# Designing an antibody Fv against a methyltransferase

The target, methylated-DNA--protein-cysteine methyltransferase from core chlorophytes: MTIDRPPTAYEERVYTMCSAIPKGRVTTYGDMAKALSPPSCARAVGQAMRRNPFAPKVPCHRVVASDLKLGGFKGSWGTETANVKLKRQMLLEEGVEIEGDLIGRHCVVRAGELQRLVAGKK

The starting Fv, numbered sequentially along each chain: VH: EVQLVQSGAEVKKPGSSVKVSCKASGYTFTNYPIHWVRQAPGQGLEWIGYIIPRLGITKYAQKFQGRVTLTSDKSTSTAYMELSSLRSEDTAVYYCAREVGGDRAFDVWGQGTTVTVSS VL: DIQMTQSPSSLSASVGDRVTITCRASEHIDYFLSWYQQKPGKVPKLLIYNADNLAEGVPSRFSGSGSGTDFTLTISSLQPEDVATYYCQHNSVETSTFGQGTRLEIK

Predicted structure:
């Protein structure tokens, strides 16, 4: 039996914000956390992204670590390694510039711009 | 059994609107995007847009932007497509389809709703 | 917007023939392409997702290949029940686009 619980209210806010990230752009877990109202922390945003049932329409692949590297999180996991490879492929398809595993800084949406994008979607 | 069941055929005059329903059963409705696709007589498949029922997020094909509205009712597990300012070239079979998350594919399709626009 | 162009638009083949249908994307779409079969009077049916994965219940004579911009659907030995129109599709976060279709008939 697949446990298919609905997202929490917090998770819905995170996913709504994630949906505002444009094609060809990324943001960081930290910038998302800062942009939320009330603000959150990068780890909580990361947990919400890992549980995202709407991928890729809610584009969790557009959220990266603050060092802008696509390599795994701290430490490598088999599932995490496969997810990083898929994430890279999706970002390249969308036109994100990646050199090695490093994302081009011009692709990054910071918290302030992200808040404006979310507000504009209303 | 996963099913999408659509409302019946519609005959409409130019300039009017149509609202087609798509009732889901056999799965958790709010966890899957619902797409709308149409097919004019003798023609190919044309994507209209999608809705994520849980979040109310919609995207529309540029061609339909401003004329189409996608909504859903979580309590009845029903998605709706409303198309306004109808023209004769909107005559088509309209399908709803469920997207399988991660696979980017439409695995379950409704039976289709024929909309005929004639003067 | 991405355009999906199928070739050929139609074809006739004999039972047992190897049939190849191609789909070209106007932009690089990696492997994010699906194939659908629509038999006369029926709703579309998913055949292939992510370029080369068979959907559940699809006969093994169907296969998909390609990445980037050029994709191929192959029927290794055509059967009478394969008479249909075939569509490729790219489905992204913001948009979805179908090819114009390839109509397959039996000689």

The site combines loops and helices. Target K57, in a loop, lies among VH P33, Y50, I52 and E99 and VL N91, S92 and V93. VH CDR-H2 covers target F54 and E12, while VL CDR-L1 meets helical target residues L86, Q89, M90 and E93.

All structures and outcomes here are computed, and none comes from an assay. Each variant is compared with the working design, the best so far.

## VH I52M + VL S92W

VH I52M + VL S92W is predicted to be unfavorable. VH I52 rests against target F54 and K57, and VL S92 has a backbone hydrogen bond to K57. Longer or bulkier side chains may crowd this lysine, but the variant has no reliable placement, so its contacts are unknown. Neither change is kept.

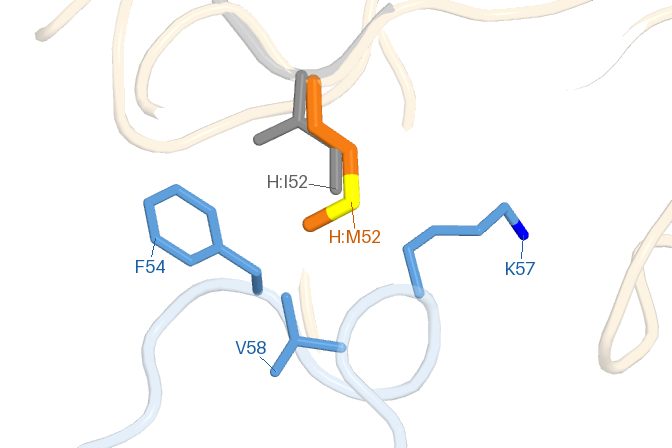
VH I52M overlaid on the earlier pose near target F54, K57 and V58, with the old side chain gray, the new orange and the target blue. The close-ups each come from a single predicted structure, whose polar contacts are dashed; the text goes by what most predictions agree on, which may be fewer bonds.

## VH Y50R + VL H90D

Against the target, VH Y50R + VL H90D makes for a worse predicted binder. VH Y50 lies along target K57, and VL H90 hydrogen-bonds to target E93. Both replacements could bring like charges together, though no dependable pose confirms this. Both are dropped.

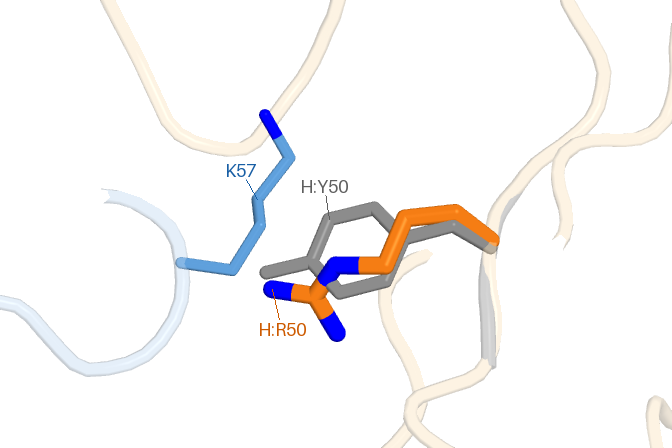
VH Y50R overlaid on the earlier pose beside target K57.

## VH P33K + Y50F + G102T

Variant VH P33K + Y50F + G102T behaves as a compromised binder in the model. VH P33 and Y50 flank target K57, while G102 grazes target A55 and P56. An added lysine might repel K57, but the pose is uncertain and the changes cannot be separated. The working design stands.

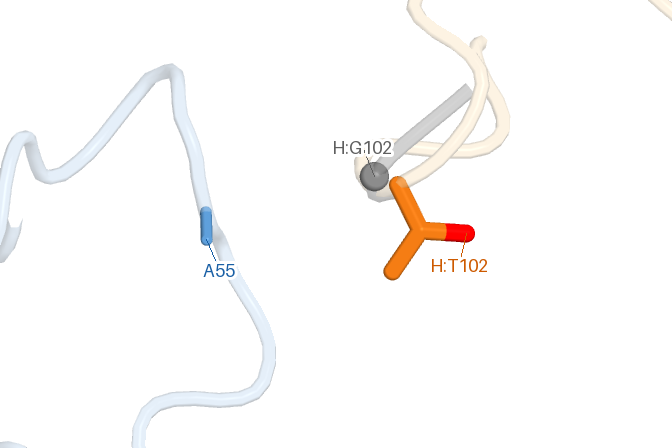
VH G102T overlaid on the earlier pose near target A55.

## VL F32Y + V93D

In this model, VL F32Y + V93D appears to weaken binding. VL F32 contacts target L86, M90 and E93; VL V93 contacts target P56, K57 and R62. Polar groups may be costly in these packed positions, although the new arrangement is unresolved. Neither is retained.

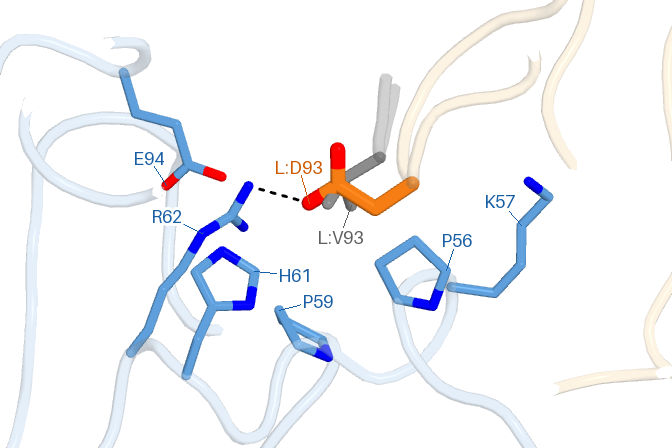
VL V93D with target P56, K57, P59 and R62.

## VH I57H + VL H28R

VH I57H + VL H28R is computed to be unfavorable. The original residues only brush target S19 and E93, respectively. Arginine could in principle pair with E93, but no convincing pose emerges, and these light contacts do not explain the loss. Both are discarded.

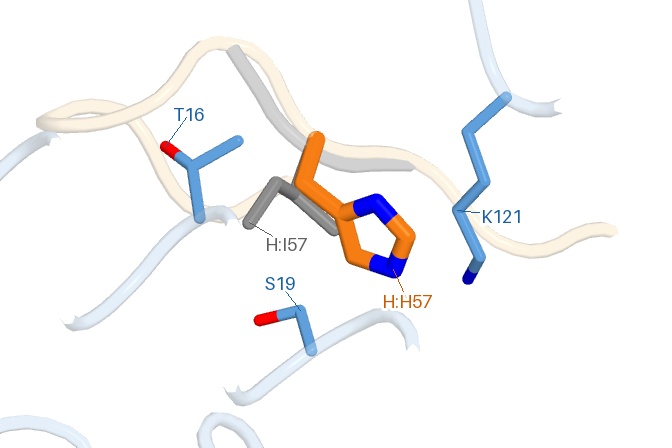
VH I57H overlaid on the earlier pose near target T16, S19 and K121.

## VH Y50F + I57F + G102L

VH Y50F + I57F + G102L makes for a poorer predicted binder. It removes a hydroxyl beside target K57 and adds bulk near target S19 and A55. Crowding is plausible, but the placement is too doubtful to tell. Y50F has appeared only alongside other changes, so its own effect is unknown. Nothing carries forward.

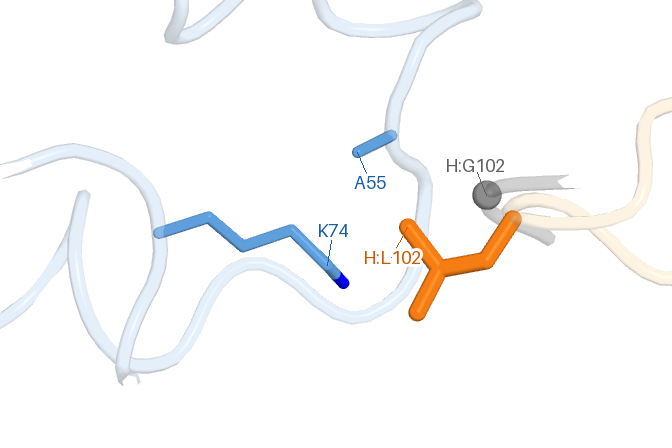
VH G102L with target A55 and K74.

## VH R54K + VL F32L

Variant VH R54K + VL F32L is modelled as a compromised binder. VH R54 spreads across target P6, P7, E12 and F54, and VL F32 meets the target helix around M90. Charge and hydrophobicity are preserved, so losing the flat guanidinium or ring may matter. The pose is unreliable, and the pair is rejected.

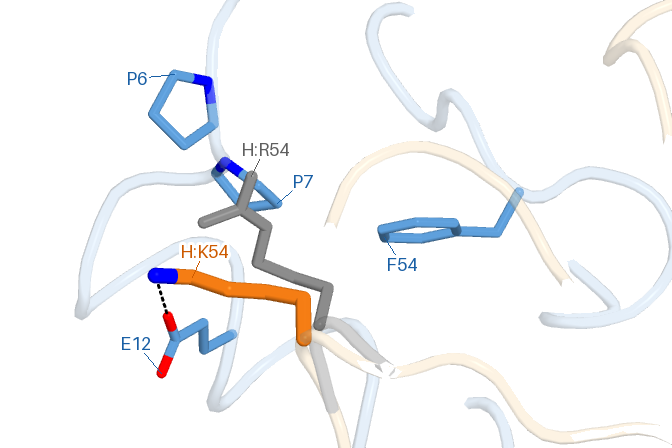
VH R54K with target P6, P7, E12 and F54.

## VH L55I

In this model, VH L55I appears to leave the binder worse at binding the target. VH L55 nestles against target E12 and F54; with isoleucine, the complex has no trustworthy pose. Because the two residues are isomers, this isolated change suggests that the position of the branch matters. Leucine stays.

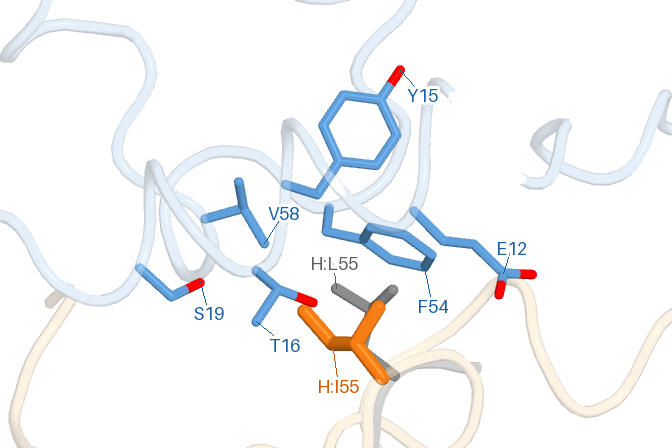
VH L55I with target E12, Y15 and F54.

## VH E99D + R104H + VL F32N

The prediction for VH E99D + R104H + VL F32N is unfavorable. VH E99 and R104 form salt bridges with target K57 and E93, respectively. Aspartate shortens the reach, histidine is mostly uncharged, and asparagine removes the ring beside target M90. Any could contribute, as the new contacts are undetermined. All are set aside.

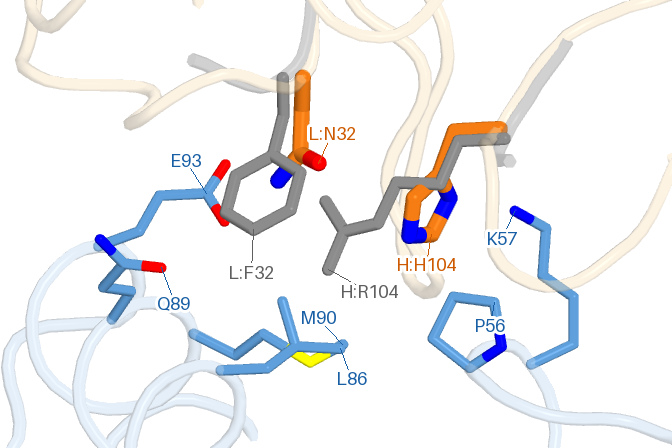
VL F32N and VH R104H overlaid on the earlier pose near target P56, M90 and E93.

## VH G101S + VL Y31F + V93I

Against the target, VH G101S + VL Y31F + V93I makes for a weaker modelled binder. VH G101 skims target A55, VL Y31 hydrogen-bonds to target Q89, and VL V93 sits by target P56, K57 and R62. Phenylalanine lacks the hydrogen-bonding hydroxyl, but without a settled pose the cause remains open. The working design is unchanged.

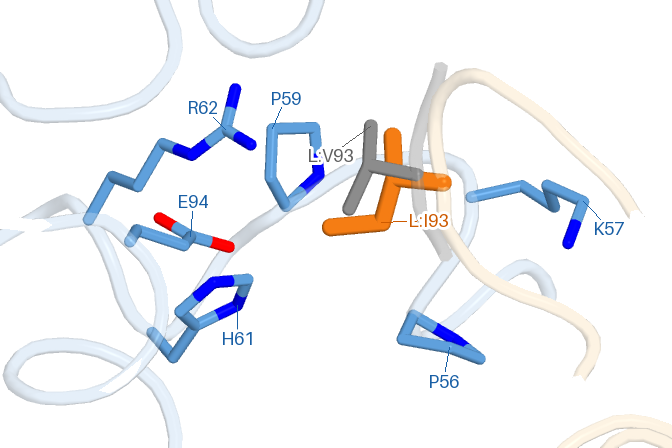
VL V93I with target P56, K57, P59 and R62.

## VH I57V

Variant VH I57V behaves as an improved binder in the model. Where isoleucine only brushed target S19, valine fits against it, and VH L55 gains contact with target Y15. The smaller side chain may let CDR-H2 settle onto this helix.

The gain comes despite losing the hydrogen bond from VH N31 to target D4, the contact of VH I52 with target K57, and the salt bridge from VH R104 to target E93. I57V enters the working design.

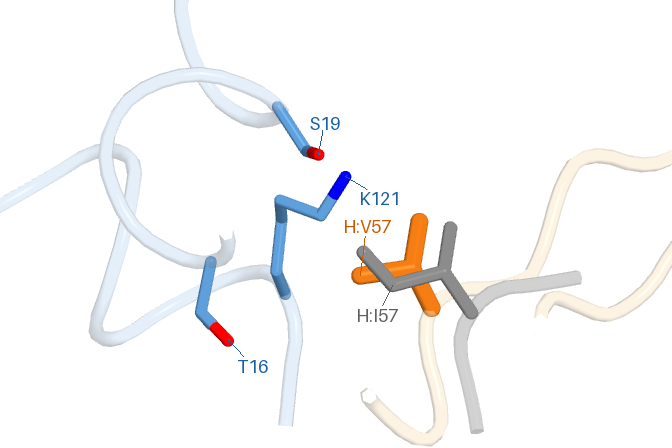
VH I57V with target T16, S19 and K121.

## VH G101L + VL N91D

In this model, VH G101L + VL N91D appears to leave the binder far better at binding the target. VH G101 only grazed target A55 and P56, whereas leucine lays a hydrophobic side chain against target F54. At VL 91, a hydrogen bond to target K57 becomes a salt bridge.

VH V57 also reaches target T16, and VH K59 hydrogen-bonds to the backbone of target S19. Added nonpolar contact and charge pairing could both help, but their shares are unknown. Both changes are kept.

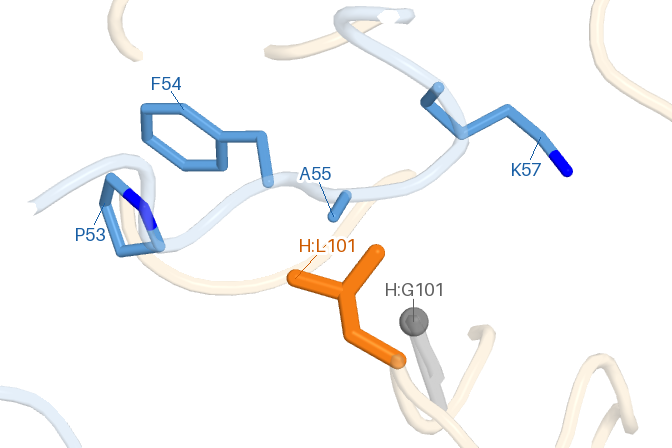
VH G101L with target P53, F54, A55 and K57.

## VH V100L + A105G + VL D30I

VH V100L + A105G + VL D30I is predicted to be favorable. Neither VH position holds a steady target contact before or after. VL D30 touched and hydrogen-bonded to target Q89; isoleucine instead spans target L86, Q89, M90 and E93, probably suiting the nonpolar surface of this helix.

VH D103 gains contact with target P56 and a salt bridge to K57. VL H28 settles against target E93, while VL V93 leaves target P56. All three changes are adopted.

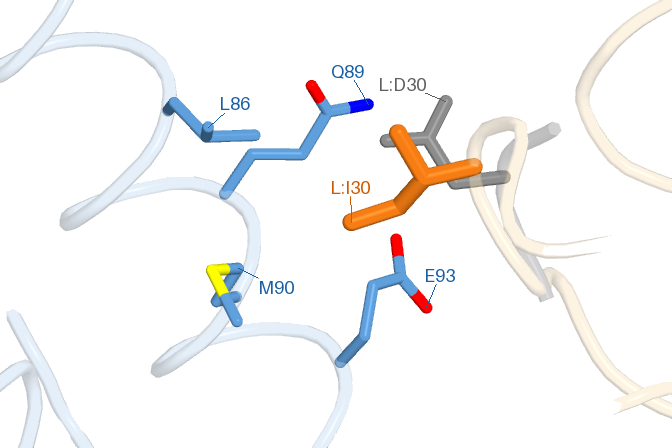
VL D30I with target L86, Q89, M90 and E93.

## VL I30D

Against the target, VL I30D makes for a worse predicted binder. Aspartate regains the hydrogen bond to target Q89 but gives up L86 and M90 and puts negative charge near target E93. VH L101 also loses target F54, and VL H28 loses target E93. This reversal isolates position 30, suggesting that hydrophobic coverage without repulsion outweighs the hydrogen bond. Isoleucine stays.

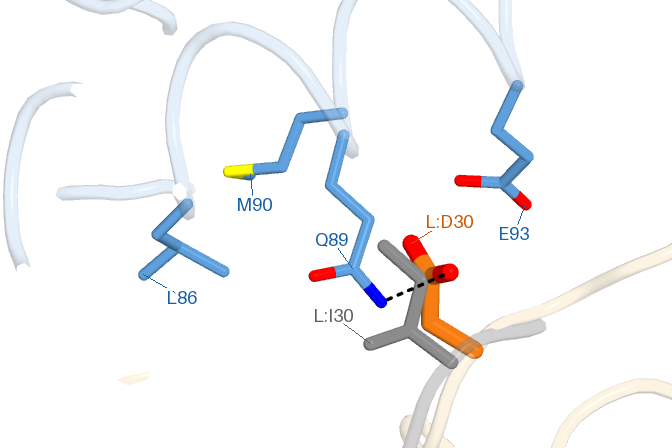
VL I30D with target L86, Q89, M90 and E93.

## What the target asks of a binder

The best design carries VH I57V + V100L + G101L + A105G and VL D30I + N91D. It is predicted to bind far better than the start, with a confidently modelled interface.

Its sequence: VH: EVQLVQSGAEVKKPGSSVKVSCKASGYTFTNYPIHWVRQAPGQGLEWIGYIIPRLGVTKYAQKFQGRVTLTSDKSTSTAYMELSSLRSEDTAVYYCARELLGDRGFDVWGQGTTVTVSS VL: DIQMTQSPSSLSASVGDRVTITCRASEHIIYFLSWYQQKPGKVPKLLIYNADNLAEGVPSRFSGSGSGTDFTLTISSLQPEDVATYYCQHDSVETSTFGQGTRLEIK

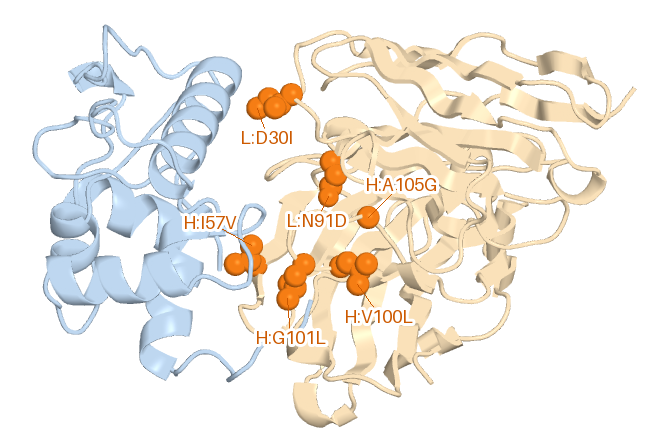
The final complex, with the target pale blue, the binder pale orange and side chains that differ from the start as orange spheres.

The predictions favor acidic partners for target K57, supplied by VH E99, VH D103 and VL D91, with VH Y50 alongside. VL E94 pairs with target R62. Around target F54, they favor hydrophobic cover from VH I52, L55 and L101, with VH R54 bridging to target E12. Target T16 and S19 suit a compact valine at VH 57, and the helix around target L86 and M90 suits nonpolar VL I30 and F32.

The clearest things to avoid are isoleucine at VH 55 or 57 and aspartate at VL 30, each predicted to be worse in a direct comparison. Positive charge or extra bulk around target K57 also looks risky, though that evidence comes only from combined changes.